# A nanobody against a NifU N-terminal domain

The binder covers a largely helical, acidic surface on the NifU N-terminal domain-containing protein of Candidatus Nanohaloarchaea. Glutamate and aspartate side chains lie there alongside a tryptophan and stretches of exposed loop backbone. All structures and all gains or losses in binding described here are computed, and none has been checked by measurement.

Target sequence: MCLDMYREEILDHSKRPRNEGKLEQEGVESEGKNPSCGDETDIYLKIENGEIKEIKHETDGCAISTASTSILSNRLVGMSTEEVKGLDSDWVQNELEIDLSPMRIKCAMLPVKTIQEALKE

Starting nanobody (VHH) sequence: QVQLVESGGGLVQAGGSLRLSCAASGFIIHTYNMRWYRQAPGKEREWVAAILGRIIMTYYADSVKGRFTISRDNAKNTVYLQMNSLKPEDTAVYYCNVTEYSISISRDNYWGQGTQVTVSA

The predicted pose of the binder on its target:
């Protein structure tokens, strides 16, 4: 049974977010907010040749939003920006290895939605 | 040793179909993320389609949605790209890619040699 292990990973990433901070170099910045849970995130992307090379973030949110941003920042590096534009909640829940209520799914989607908005610009 | 071998390319008239194959050895494809890319002369390599995760999730670039289908056959350790309603704009070398998300130092990223697809008007 892997559920307890994944809950520990979520807790770890919520308390010790990876890739926290700002890019040292020029990149694309976007701010995301989720009014339902009050979460906010600033996301900084380094993009080369239509591919995400580096992600940094400053997230002020619930455990799920923070953990999602932390975990997915590692998973999104290397993806084509066009692929990222199409990612959905099925992908997010698969990568986090959890089933979420509809409300918590919105929290988990915050980083992906914020990045997708940045890619429109 | 990890190897990816693409096949199935060729010359086809507009409106026709081709099925590309990517045979993998040295790993089991259903535990990895697999993608097709293509590169036309004088253009950057672009992402075409992805088949992700153990629970199959598929994603497509807008330019190929509804015409291309990515699939995999775990028994043959092979990923396919079924390309229907081909257009001259689909002319390119098509590459198979596998990515392993490693927590450690680097992401393993393997490419095949490519297969040429030429669509005549």
């Amino acid at each position: 049974m892997c559920l307890d292990m994944y809950r520990e990973e979520i807790l770890d990433h919520s308390k010790r977010p990876r890739n926290e901070g700002k890019l040292e170099q020029e990149g694309v910045e976007s701010e995301g907010k989720n009014p339902s849970c009050g979460d906010e995130t600033d996301i900084y992307l380094k993009i080369e040749n239509g591919e995400i090379k580096e992600i940094k973030h400053e997230t002020d949110g619930c455990a799920i939003s923070t953990a999602s941003t932390s975990i997915l920042s590692n998973r999104l590096v290397g993806m084509s920006t066009e692929e990222v534009k199409g990612l959905d909640s099925d992908w997010v829940q698969n990568e986090l290895e959890i089933d979420l209520s509809p409300m918590r799914i919105k929290c988990a989607m915050l980083p992906v939605k914020t990045i997708q908005e940045a890619l429109k610009e | 040793q990890v190897q990816l071998v693409e096949s199935g390319g060729g010359l086809v008239q507009a409106g026709g179909s081709l099925r590309l194959s990517c045979a993998a050895s040295g790993f089991i494809i259903h535990t990895y993320n697999m993608r097709w890319y293509r590169q036309a002369p004088g253009k950057e390599r672009e992402w075409v389609a992805a088949i992700l995760g153990r629970i199959i999730m598929t994603y497509y670039a807008d330019s190929v949605k509804g015409r291309f289908t990515i699939s995999r056959d775990n028994a043959k350790n092979t990923v396919y790209l079924q390309m229907n309603s081909l257009k001259p704009e689909d002319t390119a070398v098509y590459y198979c890619n596998v990515t392993e998300y490693s927590i450690s130092i680097s992401r393993d990223n393997y490419w095949g040699q490519g297969t040429q697809v030429t669509v005549s008007a």

Residues are numbered sequentially along each chain, without an antibody numbering scheme. Mutations are always in the binder, and each round is compared with the reference, the best design up to that point.

## The CDR loops and the acidic surface

Round 1 makes I55K in CDR2, where the isoleucine only grazes target N94. Predicted affinity increases, and the variant becomes the reference. The lysine has no steady partner in this model, so contacts do not explain the gain, although a positive charge may suit the acidic surroundings.

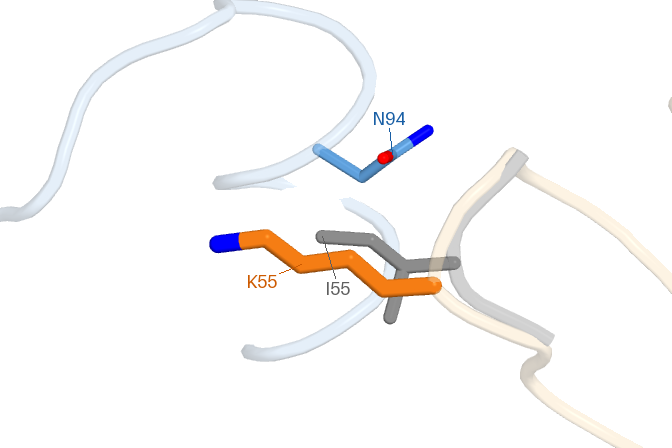
I55K is shown near target N94, with the old side chain in gray, the new one in orange and target residues in blue. Here and below, any dashes link polar atoms that lie close in one sampled model; the description keeps to bonds found in a majority of the models.

Round 2 introduces N109H at a CDR3 position with no stable contact. Predicted affinity decreases, so N109 stays. The histidine merely brushes target G78, which offers no clear explanation.

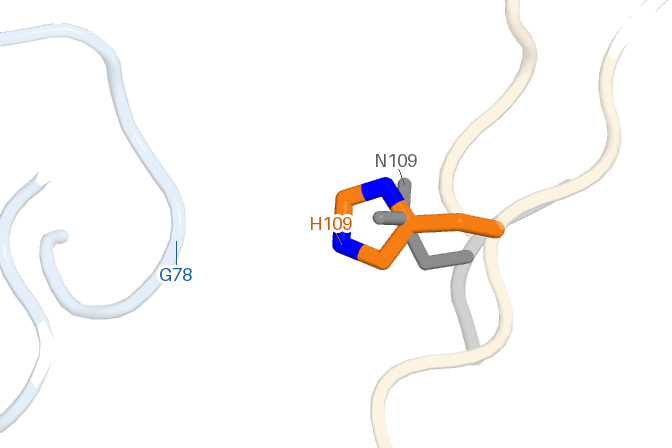
N109H is shown near target G78.

Round 3 combines R35Q in CDR1 with A50P and G53P in CDR2. Binder R35 packs against target E83 and forms a salt bridge with it, while A50 and G53 lightly touch target E83 and N94, respectively. Predicted affinity decreases sharply, and the set is dropped. The variant cannot be placed reliably on the target. Loss of the charge pair and backbone strain from the prolines are both possible causes.

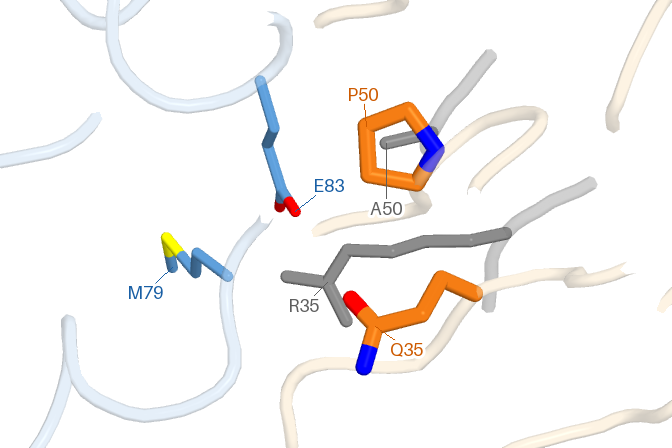
R35Q and A50P are shown with target M79 and E83.

Round 4 brings together M57L in CDR2 and I103T and S106P in CDR3. Binder M57 rests on target D90, W91 and N94, whereas I103 and S106 have no steady partners. Predicted affinity increases, and all three mutations are carried forward. L57 keeps the methionine's contacts, T103 packs against target E9, and P106 remains unengaged. Binder R54 also gains a salt bridge to target E97, and binder S102 a backbone hydrogen bond to target R75. The added contacts may explain the gain, but no single mutation can be credited.

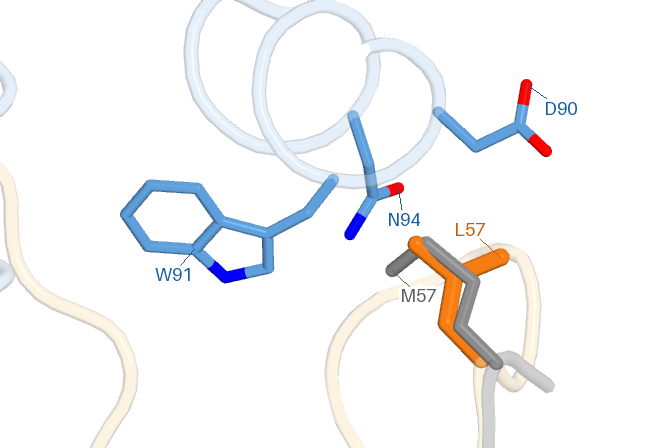
M57L is shown with target D90, W91 and N94.

Round 5 tests K55R, S102G and I105G. In this reference, binder K55 lies against target N94 and forms a salt bridge with D99, S102 bonds to target R75, and I105 packs on target N74. Predicted affinity is essentially unchanged, and the reference stands. R55 keeps the salt bridge, packs on target Q93 and N94, and adds a backbone hydrogen bond to N94. The glycines give up most of the contact at their positions, and binder L57 leaves target W91. Binder N33, W47 and Y101 gain hydrogen bonds, so gains and losses may cancel.

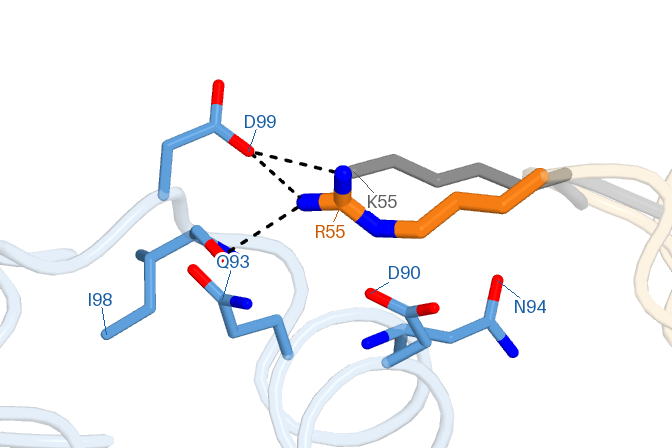
K55R is shown with target D90, Q93, N94, I98 and D99.

Round 6 applies R35L, L52A and L57I. Binder R35 pairs with target E83, L52 packs on target W91, and L57 covers target D90, W91 and N94. A large decrease in predicted affinity rules the set out. No dependable binding mode emerges. Leucine cannot replace the salt bridge, and the other mutations may loosen packing around the tryptophan, but their effects are not separated.

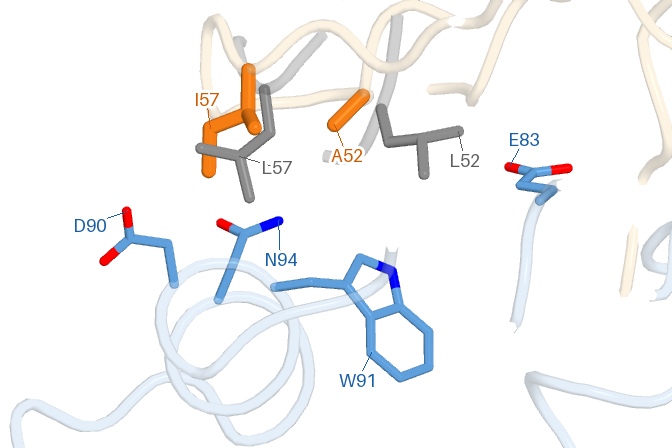
L57I and L52A are shown with target E83, D90, W91 and N94, with the variant laid onto the reference pose.

Round 7 makes R107L in CDR3. The arginine bonds to the backbone of target V77 in the starting design but has no steady contact in the reference. Predicted affinity decreases, and R107 is retained. Leucine finds no partner either, so the cost may come from weaker long-range attraction to the acidic target.

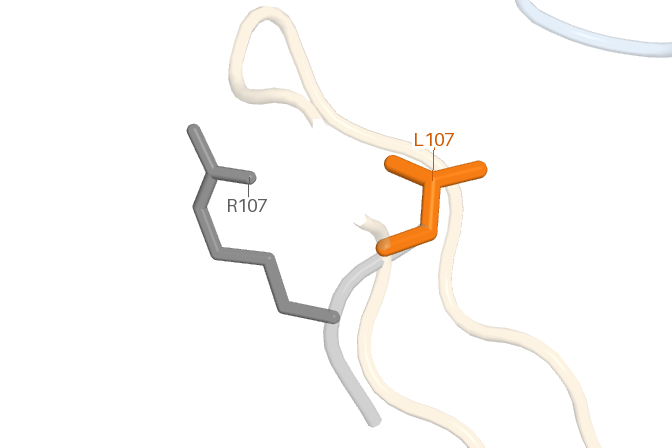
R107L is shown, with no target residue close enough to be drawn.

## The target surface from E83 to W91

Round 8 examines Y59F in CDR2. The tyrosine lies across target G86, L87 and D88 and hydrogen-bonds to D88. Predicted affinity decreases steeply, and Y59 stays. Phenylalanine still packs on target G86 and L87 and reaches W91, but loses D88. Because the two side chains differ only by a hydroxyl, that group's bond to the aspartate is probably important.

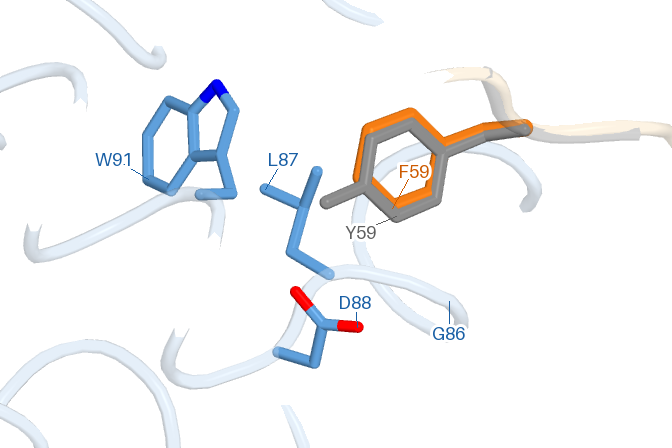
Y59F is shown with target G86, L87, D88 and W91.

Round 9 places L52M at a position that packs on target W91. Predicted affinity holds about level, and the mutation is not adopted. Methionine makes the same contact, suggesting that these similarly sized nonpolar residues are interchangeable here. Elsewhere, binder N33 bonds to target E95, and binder Y101 packs on target R75 as S102 loses its bond to that residue.

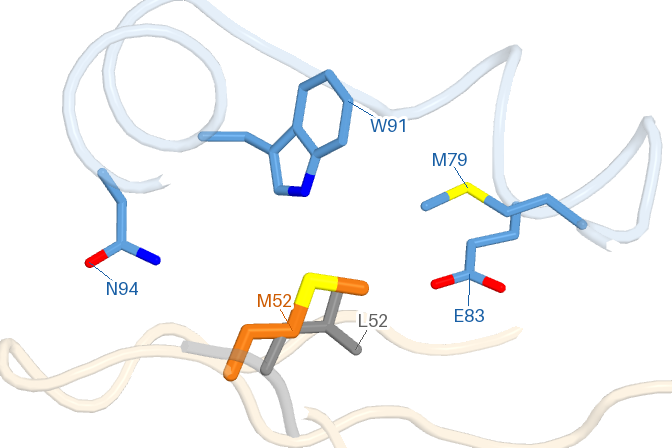
L52M is shown with target M79, E83, W91 and N94.

Round 10 makes Y59P at the tyrosine that covers target G86 to D88. The decrease in predicted affinity is large, and the reference is kept. The model finds no convincing placement. Proline removes both the aromatic ring and the hydroxyl, and may also distort the binder's backbone.

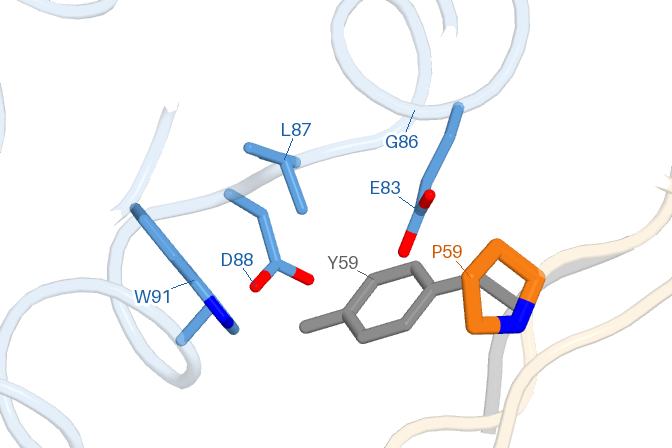
Y59P is shown with target E83, G86, L87, D88 and W91.

Round 11 tests R35Q alone, at the arginine paired with target E83. Predicted affinity decreases sharply, so R35 remains. The shorter, neutral glutamine only skims E83. Binder W47 loses target S80, and binder L57 loses target W91 and N94, while new contacts from binder E44, L52 and Y59 do not compensate. This suggests that the salt bridge helps seat the surrounding interface, and its loss could by itself account for round 3.

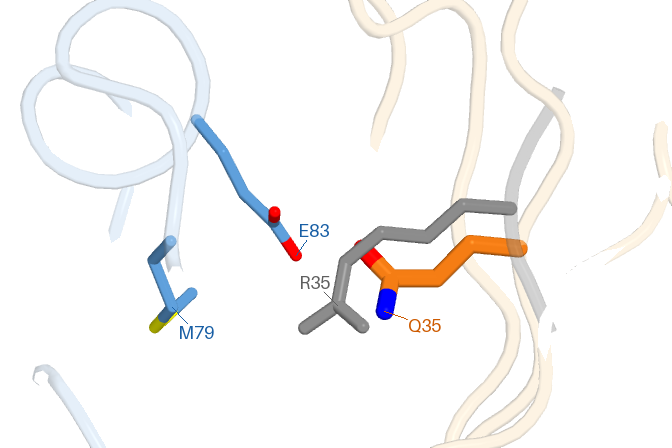
R35Q is shown with target M79 and E83.

Round 12 combines L52V, Y59N and T103S. The original residues contact target W91, G86 to D88, and E9, respectively. Predicted affinity decreases greatly, and none is kept. V52 makes only glancing contacts, S103 has no steady partner, and N59 bonds to the backbone of target G86 instead of to D88. Binder W47 gains a bond to target E83, while S102 loses its bond to target R75. Losing the tyrosine is a plausible cause, although the other mutations may contribute.

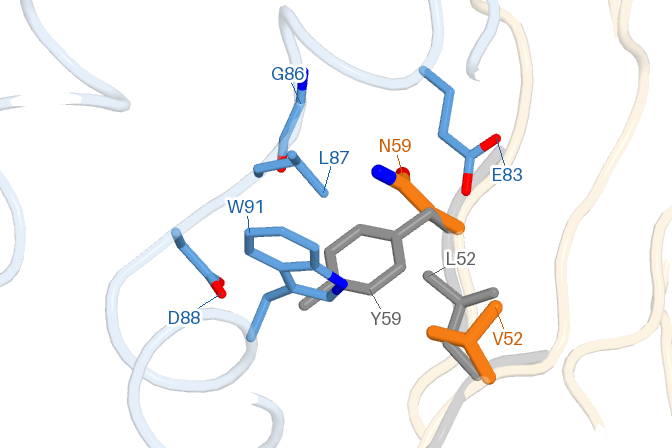
Y59N and L52V are shown with target E83, G86, L87, D88 and W91.

## Binder position 35 and the CDR2 and CDR3 loops

Round 13 joins R35F with T103H and S104Q. Binder R35 pairs with target E83, T103 touches target E9, and S104 has no regular contact. Predicted affinity decreases heavily, and the variant is set aside. Its position on the target is unresolved. An uncharged ring beside the glutamate is a likely liability, while the CDR3 mutations cannot be judged separately.

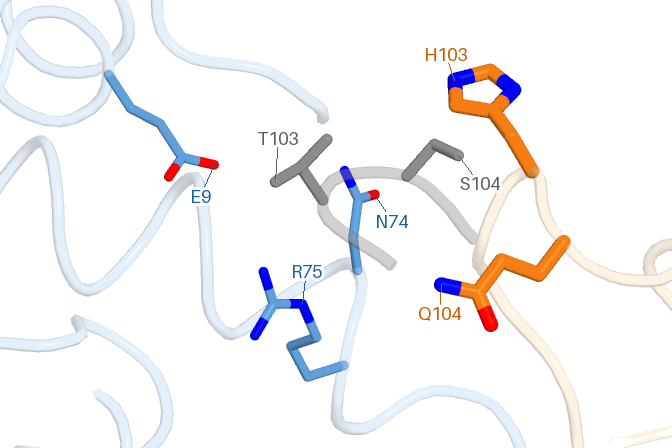
T103H and S104Q are shown with target E9, N74 and R75, with the variant laid onto the reference pose.

Round 14 makes R35Q, G53L and S104A. Besides the R35 salt bridge, the only contact involved is a slight one between binder G53 and target N94. A steep decrease in predicted affinity leaves the reference in place. No reliable complex is obtained. Since R35Q is very costly alone, the round says little about the other two mutations.

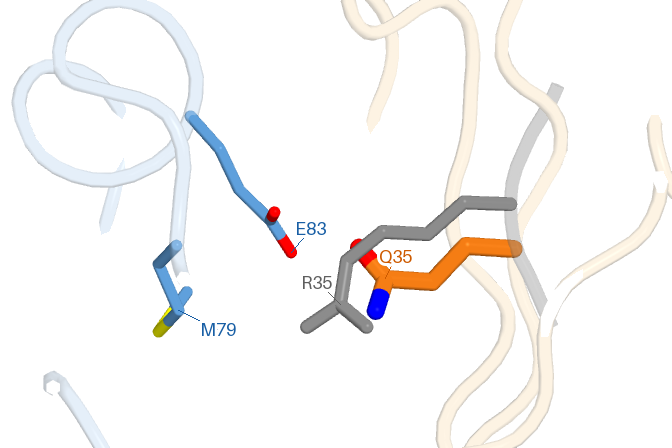
R35Q is shown with target M79 and E83.

Round 15 introduces R35K, A50N and Y59I. Binder R35 pairs with target E83, A50 grazes it, and Y59 bonds to target D88. Predicted affinity decreases markedly, and the set is discarded. The binding mode is uncertain. Lysine keeps the positive charge but lacks arginine's reach and flat guanidinium group. With the tyrosine also gone, whether lysine could serve remains open.

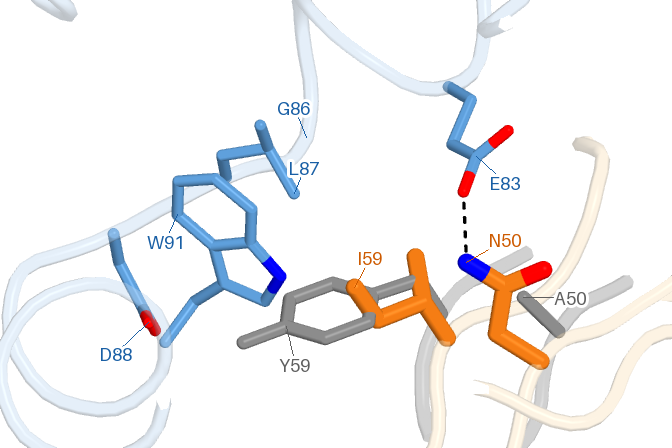
Y59I and A50N are shown with target E83, G86, L87, D88 and W91.

Round 16 tests R35Y, S102P and S104R. Binder R35 engages target E83, S102 makes a backbone hydrogen bond to target R75, and S104 has no steady partner. Predicted affinity decreases by a wide margin, so the reference stands. The variant has no well-defined placement. Positive charge added in CDR3 apparently does not make up for its removal beside E83, though the proline may also disturb the loop.

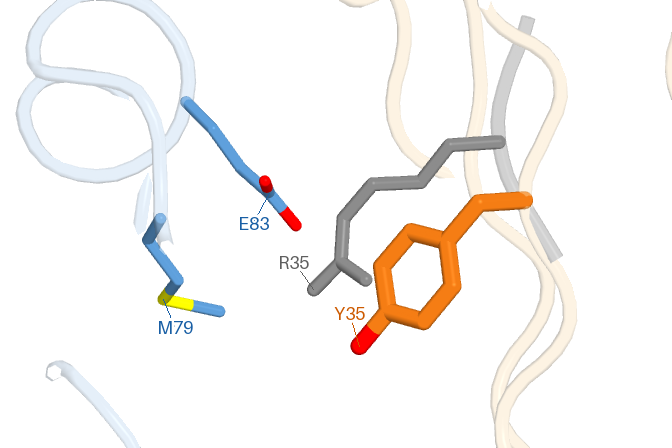
R35Y is shown with target M79 and E83.

## CDR2 along target D88 to N94

Round 17 makes L52T, replacing the leucine that packs on target W91. Predicted affinity increases, and the variant becomes the reference. The threonine hydrogen-bonds to target N94. Binder N33 and W47 gain bonds to target E95 and E83, respectively, and R35 now also packs on target M79. Binder L57, S102 and I105 lose their respective contacts with target W91, R75 and N74. A small polar side chain probably lets CDR2 settle against the asparagine, outweighing the lost packing.

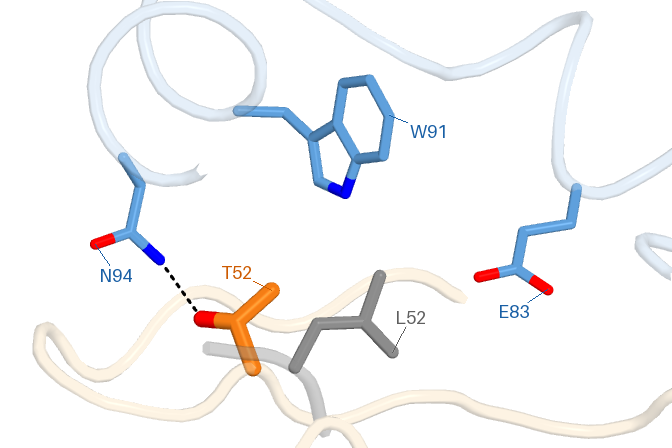
L52T is shown with target E83, W91 and N94.

Round 18 tests Y59L. The tyrosine now packs on target G86, D88 and W91 and still bonds to D88. Predicted affinity decreases, and Y59 is kept. Leucine contacts only target G86. Binder L57 regains target W91, but binder G53 loses a backbone hydrogen bond to target N94. As with phenylalanine, nonpolar packing seems unable to replace the bond to the aspartate.

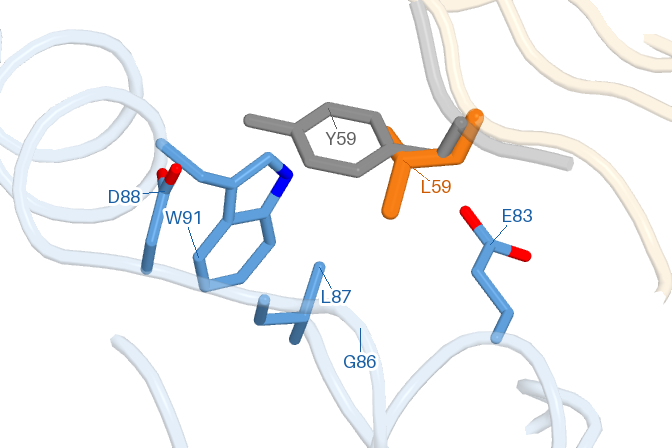
Y59L is shown with target E83, G86, L87, D88 and W91.

## The resulting interface

The best design comes from round 17 and carries L52T, I55K, M57L, I103T and S106P. Its predicted affinity is far higher than that of the starting nanobody, and its interface is modelled with confidence.

Final sequence: QVQLVESGGGLVQAGGSLRLSCAASGFIIHTYNMRWYRQAPGKEREWVAAITGRKILTYYADSVKGRFTISRDNAKNTVYLQMNSLKPEDTAVYYCNVTEYSTSIPRDNYWGQGTQVTVSA

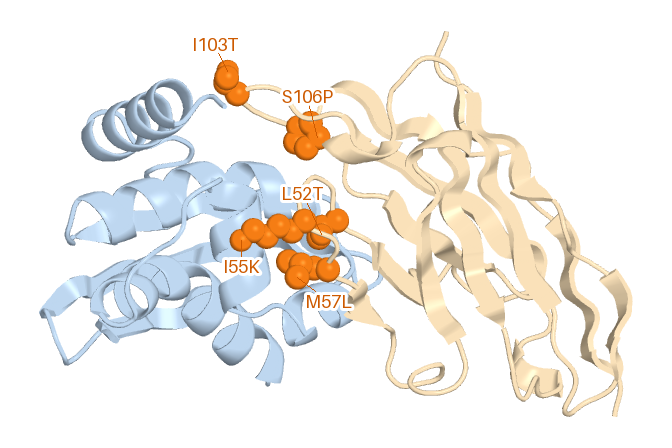
The final complex is shown with the target in pale blue, the binder in pale orange and the side chains that differ from the start as orange spheres.

The predictions favor a binder built around arginine at position 35, paired with target E83, and tyrosine at position 59, whose ring covers the surface near target G86 and whose hydroxyl reaches D88. Binder W47, never mutated, packs on target S80, E82 and E83.

In CDR2, they favor a small hydrogen-bonding residue at position 52 facing target N94 and a positive side chain at 55 near target D99, with R54 meeting target E97. Leucine suits position 57, although it is never tested alone. In CDR3, binder Y101, T103 and S104 make backbone-mediated hydrogen bonds with target R75 and N74.

The mutations to avoid, according to the predictions, are those that remove the charge at 35 or the tyrosine at 59. Leucine at 107 and histidine at 109 are also disfavored, even though the residues they replace make no steady contact.